# Reshaping a minibinder on an ArsR-type domain

The surface this binder covers is mostly helical and nonpolar, with polar side chains around its rim. It belongs to an HTH arsR-type domain-containing protein from Alphaproteobacteria, and the 91-residue minibinder meets it with a helix, strands and loops. All structures and effects on binding described here come from computation, not measurement.

Target sequence: MALADPQGAAALGARAEQVAAVLTELSNPRRLMILCLLAEGERSVGALQDALGLGQSALSQHLARLRSAGMVATRRDGTSVHYRIADPETAKVMMALHDVFCGPESAA

Starting binder: SPKEELIIRVPNPDGGPGAIIRIIDPDEEGYMKVIIEHEEGPFAVFRLNVIGVVLDLLFKQKNFELISKELEFDPKTNIWRMTLILKLLKQ

This is the structural model for those sequences.
Amino acid sequence: MALADPQGAAALGARAEQVAAVLTELSNPRRLMILCLLAEGERSVGALQDALGLGQSALSQHLARLRSAGMVATRRDGTSVHYRIADPETAKVMMALHDVFCGPESAA
Amino acid sequence: SPKEELIIRVPNPDGGPGAIIRIIDPDEEGYMKVIIEHEEGPFAVFRLNVIGVVLDLLFKQKNFELISKELEFDPKTNIWRMTLILKLLKQ
Repeated sequence: MALADPQGAAALGARAEQVAAVLTELSNPRRLMILCLLAEGERSVGALQDALGLGQSALSQHLARLRSAGMVATRRDGTSVHYRIADPETAKVMMALHDVFCGPESAA
Repeated sequence: SPKEELIIRVPNPDGGPGAIIRIIDPDEEGYMKVIIEHEEGPFAVFRLNVIGVVLDLLFKQKNFELISKELEFDPKTNIWRMTLILKLLKQ
């Protein structure tokens, strides 16, 4: 029975920096909400602006941080730029956070 | 102490205080304590809650069950402290 090192602090040791990096970017409610929306599907910059009520400059700054952290990626569609979650670890974290932070509980 | 401790720092990318996570190896009965601290400030409790959910997820994948979660404010140090107690489940 291997209850010692693999099941506690050591279990996070190899991934400590990656976990901390994801948590660092999620420590801002606006960036968390951006990721919540993207966890539901790819979205244009305009759709993100409308959903979040953010000005263009503020949204651009948040998206740049997420892009620089490798958590999101872009795709051009004509004159629109669309964002999606690109990092598997970010996707897993957002699945865990979604029911708690990403939206109202279902009316049902 | 005889138990190992991992310290993870979660800086605030927007400036200001960040969080510190202390993960203390399980005791002989399989109980693990995780302490998350954040200086009082904008979004401090929000950050602690997010961190708590993510840590619960990570340790659930390692076969731990969340037993309790407590949030306290210490006015002497101006620090919010969230304490998680998790229990290692046998398979």

Each variant is made from and compared with the parent, the best design so far. Changed residues are always the binder's, and the residues they touch are the target's.

## The helix end and an early loop

Problem: Lys62, on the binder's helix, rests against target Ala11. What happens with alanine in its place?

Solution: Predicted binding is about the same, and the parent stays. Ala62 makes no steady contact, while binder Val53 picks up Ala96. The lysine apparently contributes little.

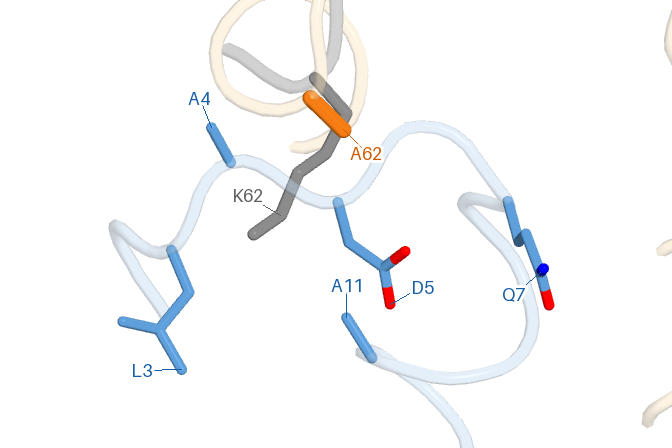
Alanine in place of Lys62 near target Gln7 and Ala11, with the old side chain gray, the new one orange and target residues blue. The close-ups each come from a single predicted structure, whose polar contacts are dashed; only those that persist from model to model count as bonds in the text.

Problem: Pro11 grazes Thr24, Asp14 forms a hydrogen bond with Asn28 and a salt bridge with Arg31, and Leu88 lies against Gln7. What follows from isoleucine in place of Pro11, asparagine in place of Asp14 and proline in place of Leu88?

Solution: Predicted binding is weaker. Ile11 gains a backbone hydrogen bond to Thr24, but neutral Asn14 loses the salt bridge and only brushes Asn28, and Pro88 leaves Gln7. The lost charge may matter, as may putting proline in a strand.

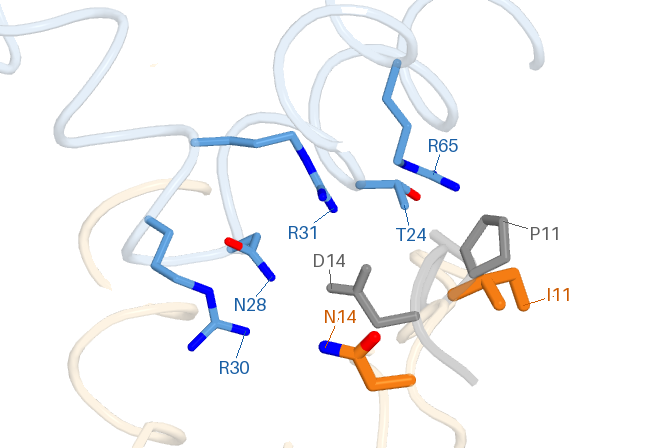
Asparagine in place of Asp14 and isoleucine in place of Pro11, with target Thr24, Asn28 and Arg31.

## The helix face and its flanks

Problem: Along the helix, Val54 touches Leu23, Val93 and Leu97; Leu57 touches Val93 and Ala96; and Leu58 touches Leu12 and Val19. How does the binder fare with leucine in place of Val54, methionine in place of Leu57 and phenylalanine in place of Leu58?

Solution: Predicted binding is far weaker, and no reliable bound arrangement emerges. Together these changes may overfill a closely fitted face.

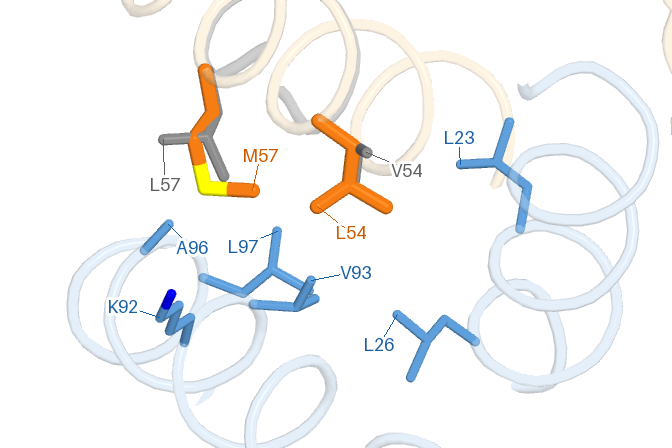
Leucine in place of Val54 and methionine in place of Leu57, with target Leu23, Val93, Ala96 and Leu97.

Problem: Strand residue Ile21 just reaches Leu23, while Leu58 sits against Leu12 and Val19. What do methionine in place of Ile21 and tryptophan in place of Leu58 bring?

Solution: They give weaker predicted binding. Met21 skims Val19 and Leu23. Trp58 meets Val19, Val22 and Leu23 and hydrogen-bonds to Glu89, but gives up Leu12. A large ring may fit poorly here despite its reach.

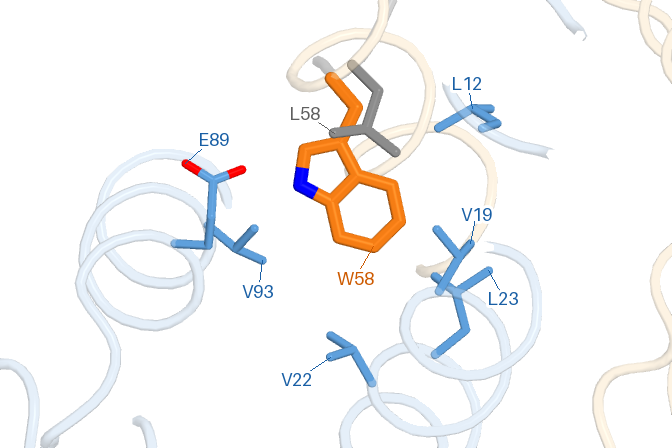
Tryptophan in place of Leu58, with target Leu12, Val19, Val22, Leu23 and Glu89.

Problem: Loop residue Phe43 leans on Pro29, and Lys62 on Ala11. What is the effect of tyrosine in place of Phe43 and arginine in place of Lys62?

Solution: Predicted binding hardly moves, so the parent stands. Tyr43 keeps Pro29, while Arg62 trades Ala11 for Leu12 and a backbone hydrogen bond with Gln7. Both changes preserve side-chain character, which may explain the tie.

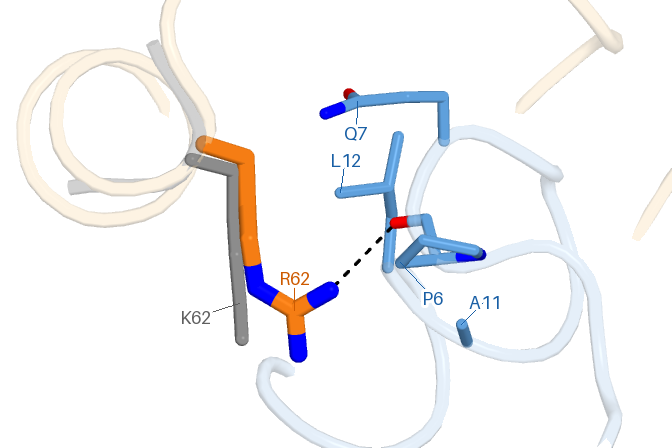
Arginine in place of Lys62, with target Gln7, Ala11 and Leu12.

Problem: Strand residue Ile23 covers Ala9, and helix residue Phe46 spans Pro29, Leu32 and Phe101. What about tyrosine in place of Ile23 with isoleucine in place of Phe46?

Solution: Predicted binding is much weaker, with no dependable placement of the binder. Isoleucine may be too short to span the ring's patch, or tyrosine too bulky beside Ala9.

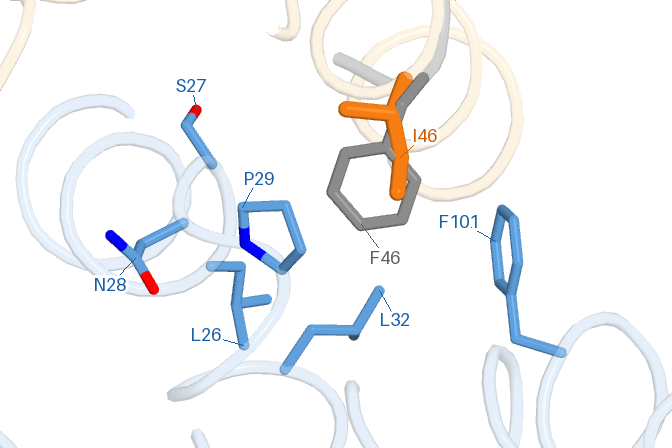
Isoleucine in place of Phe46, with target Pro29, Leu32 and Phe101.

## The polar rim and the middle of the helix

Problem: Asp14 pairs with Asn28 and Arg31. What does glutamate in place of Asp14 do?

Solution: Predicted binding is stronger, and this variant becomes the parent. Glu14 keeps both the hydrogen bond and the salt bridge, and binder Val53 gains Ala96. The extra methylene probably lets the carboxylate reach the same partners more comfortably.

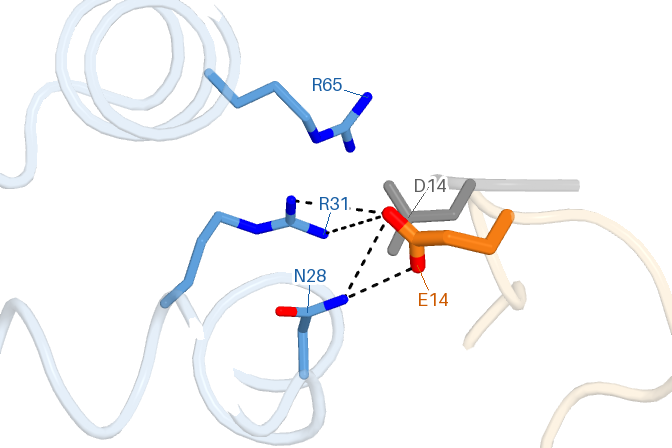
Glutamate in place of Asp14, with target Asn28, Arg31 and Arg65.

Problem: Val53 lies against Ala96 and Leu97, while strand residue Ile67 has no steady partner. How do threonine in place of Val53 and glutamate in place of Ile67 perform?

Solution: The pair makes predicted binding weaker. Thr53 touches Leu97 and Phe101, Glu67 stays off the target, and binder Phe46 loses Phe101. A hydroxyl may be unwelcome on this greasy patch, though the glutamate could also unsettle the binder's sheet.

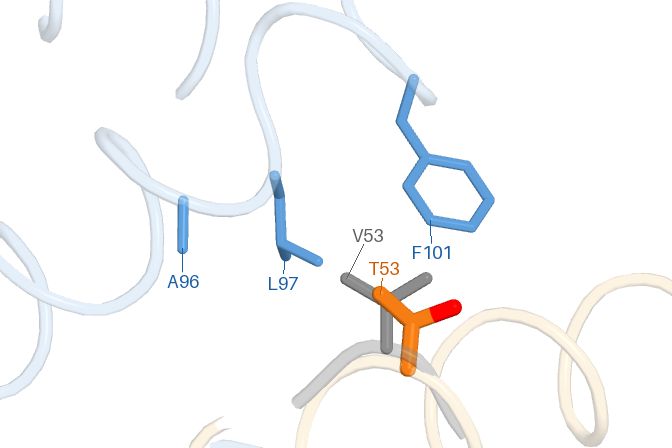
Threonine in place of Val53, with target Ala96, Leu97 and Phe101.

Problem: Val50 sits against Leu26 and Phe101. What comes of leucine in place of Val50?

Solution: Predicted binding becomes far weaker. Leu50 keeps those partners and adds Leu32 and Leu97, while binder Phe64 loses Gly8. The site probably fits valine closely, so a longer side chain may shift the whole binder. Touching more is not the same as fitting better.

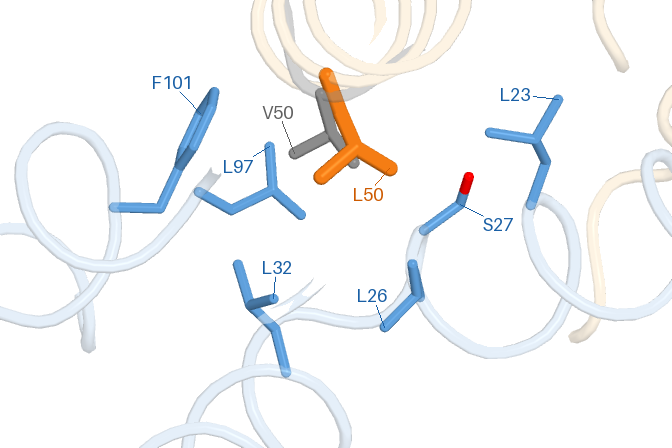
Leucine in place of Val50, with target Leu26, Leu32, Leu97 and Phe101.

## The target's N-terminal region and the edges of the site

Problem: Leu6 covers Ala9, Leu12 and Gly13; Pro13 meets Thr24 and Arg65; and Phe59 touches Gly8 and Leu12. What results from methionine in place of Leu6, phenylalanine in place of Pro13 and methionine in place of Phe59?

Solution: The result is weaker predicted binding. Phe13 adds Glu25 and Arg31, but Met6 loses Ala9 and Met59 loses Gly8. Flexible methionines may cover these small residues less well, and the loop may miss proline's rigidity.

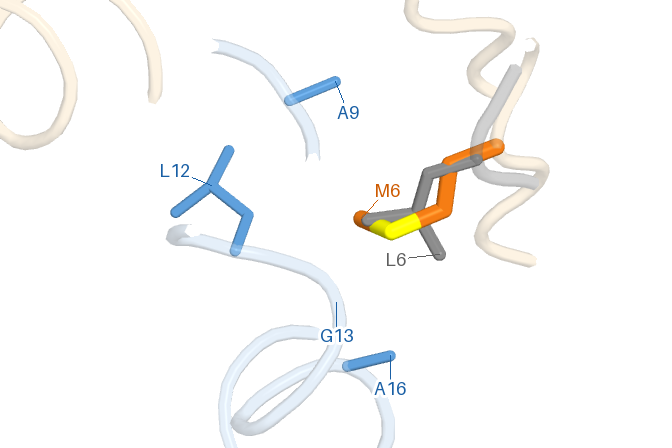
Methionine in place of Leu6, with target Ala9, Leu12 and Gly13.

Problem: Pro26 touches Gly8; Phe46 touches Ser27, Pro29, Leu32 and Phe101; and Leu57 touches Val93. What happens with leucine in place of Pro26, valine in place of Phe46 and tryptophan in place of Leu57?

Solution: Predicted binding is far weaker. Leu26 keeps Gly8 and Trp57 spreads over Lys92, Val93 and Ala96, but Val46 only grazes Phe101, and binder Phe59 loses Gly8. Removing the ring at 46 is a likely contributor, though it is not tested alone.

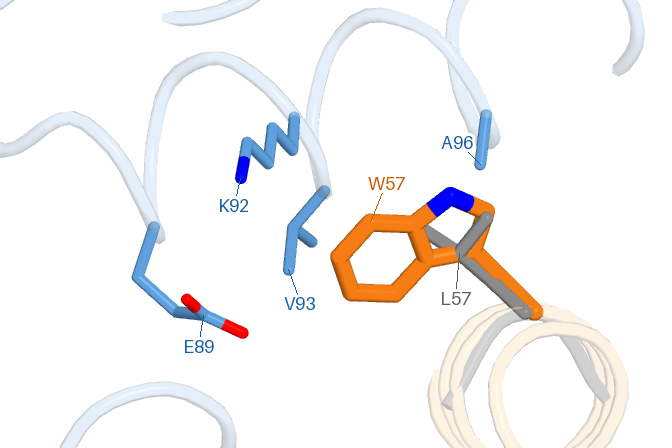
Tryptophan in place of Leu57, with target Lys92, Val93 and Ala96.

Problem: Loop residue Glu29 has no steady partner, and Lys62 touches Ala11. How does the design respond to asparagine in place of Glu29 and tyrosine in place of Lys62?

Solution: Stronger predicted binding makes this the new parent. Asn29 remains off the target, while Tyr62 lies on Ala11 and Leu12. A ring may cover this spot better than alanine, lysine or arginine, although an indirect effect of Asn29 cannot be excluded.

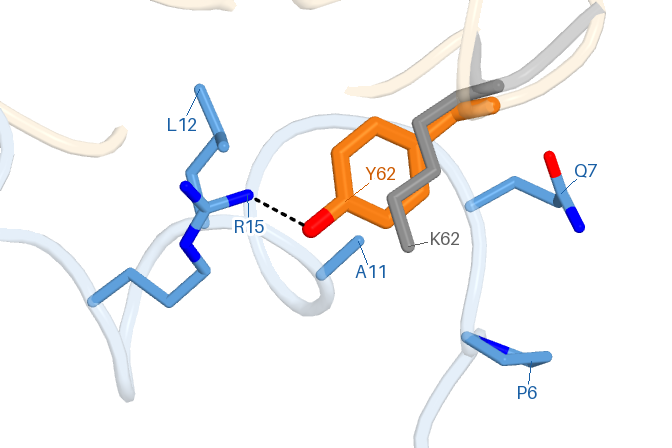
Tyrosine in place of Lys62, with target Ala11, Leu12 and Arg15.

Problem: Glu14 pairs with Asn28 and Arg31, Arg47 rests on Ser27 and hydrogen-bonds to its backbone, and Thr83 has no steady contact. What follows from aspartate in place of Glu14, alanine in place of Arg47 and isoleucine in place of Thr83?

Solution: Predicted binding turns out weaker. Asp14 retains its partners, Ala47 touches Ser27 without the hydrogen bond, and Ile83 stays off the target. Binder Phe46 also loses Phe101. This agrees with the earlier preference for glutamate, but the other changes may contribute.

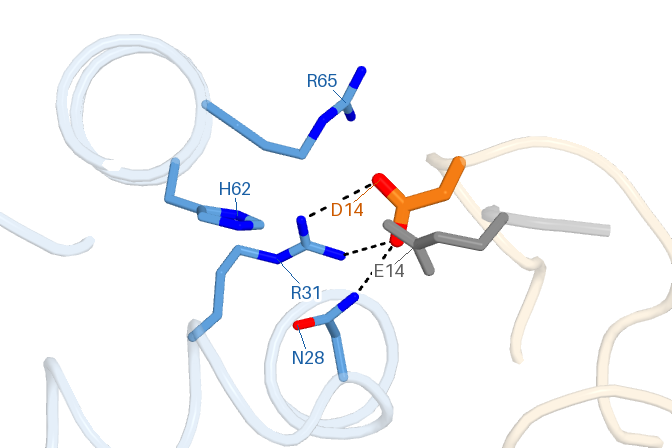
Aspartate in place of Glu14, with target Asn28 and Arg31.

## The helix and its neighbouring strand and loop

Problem: Leu57 rests on Val93. What does tyrosine in place of Leu57 do on its own?

Solution: It makes predicted binding weaker. Tyr57 meets Lys92 and Ala96 but leaves Val93, and binder Phe46 gains Asn28. In this setting, the ring seems to give up a useful nonpolar contact without finding a partner for its hydroxyl.

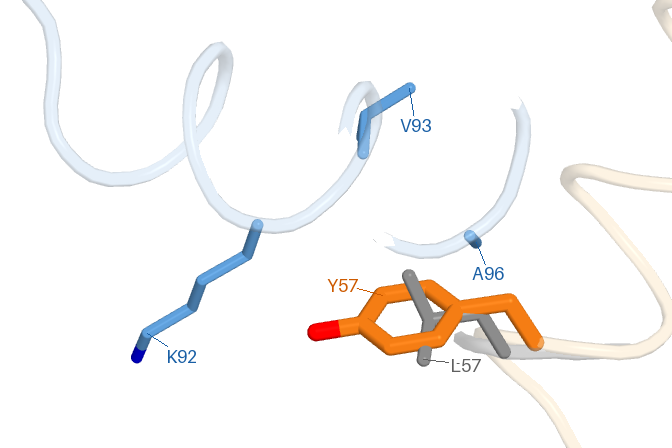
Tyrosine in place of Leu57, with target Lys92, Val93 and Ala96.

Problem: On the first strand, Ile8 touches Ala16 and Ala20, and Val10 touches Leu23 and Thr24. Val50 now meets Leu26, Leu97 and Phe101. What about leucine in place of Ile8, alanine in place of Val10 and asparagine in place of Val50?

Solution: Predicted binding is much weaker, and the binder finds no convincing position. Burying a polar amide at 50 is probably costly, and the strand loses branched residues that favor its shape.

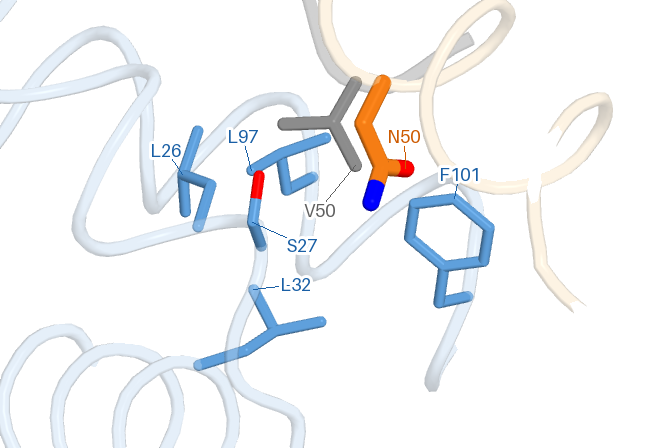
Asparagine in place of Val50, with target Leu26, Leu97 and Phe101.

Problem: Phe43 leans on Pro29, Arg47 hydrogen-bonds to the Ser27 backbone, and Leu57 rests on Val93. What is the effect of aspartate in place of Phe43, alanine in place of Arg47 and tyrosine in place of Leu57?

Solution: Predicted binding is stronger, and all three changes are kept. Asp43 still touches Pro29, and Ala47 only brushes Ser27. Tyr57 now holds Val93 along with Lys92 and Ala96, and hydrogen-bonds to Glu89. Since tyrosine alone gives weaker predicted binding, the other changes may let the helix settle differently.

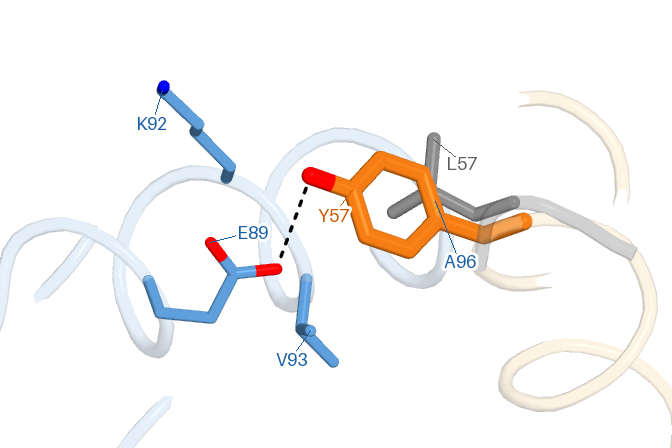
Tyrosine in place of Leu57, with target Glu89, Lys92, Val93 and Ala96.

## What this target wants

This last variant is the best overall, with a confidently modelled interface and far stronger predicted binding than the start. It carries Glu14, Asn29, Asp43, Ala47, Tyr57 and Tyr62.

Final binder: SPKEELIIRVPNPEGGPGAIIRIIDPDENGYMKVIIEHEEGPDAVFALNVIGVVLDYLFKQYNFELISKELEFDPKTNIWRMTLILKLLKQ

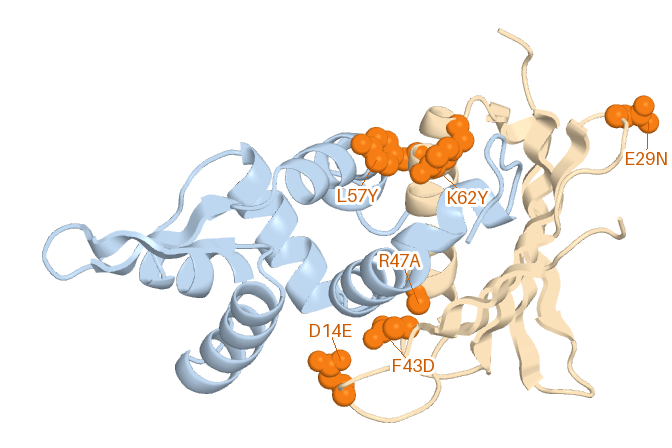
The final complex, with the target pale blue, the binder pale orange and side chains that differ from the start as orange spheres.

The predictions favor a closely fitted nonpolar helix face. Binder Val50, Val53 and Val54 lie on the patch formed by target Leu23, Leu26, Val93, Leu97 and Phe101, with Leu58 against Val19. Valine at 50 has the clearest support, while the case for a ring at 46, over Pro29, Leu32 and Phe101, rests on combined changes. Binder Leu6, Ile8 and Val10 extend the nonpolar cover from target Ala9 to Thr24.

At the rim, the predictions favor glutamate at 14 facing target Arg31, and tyrosine at 62, which in the final model hydrogen-bonds to Arg15 and the Ala11 backbone. Tyrosine at 57 reaches target Glu89, but is favored only in company with Asp43 and Ala47.

They disfavor variants that add bulk at 50, 54 or 58, put polar groups at 50 or 53, shrink 46 or remove the charge at 14, though most of these changes are tested only in groups.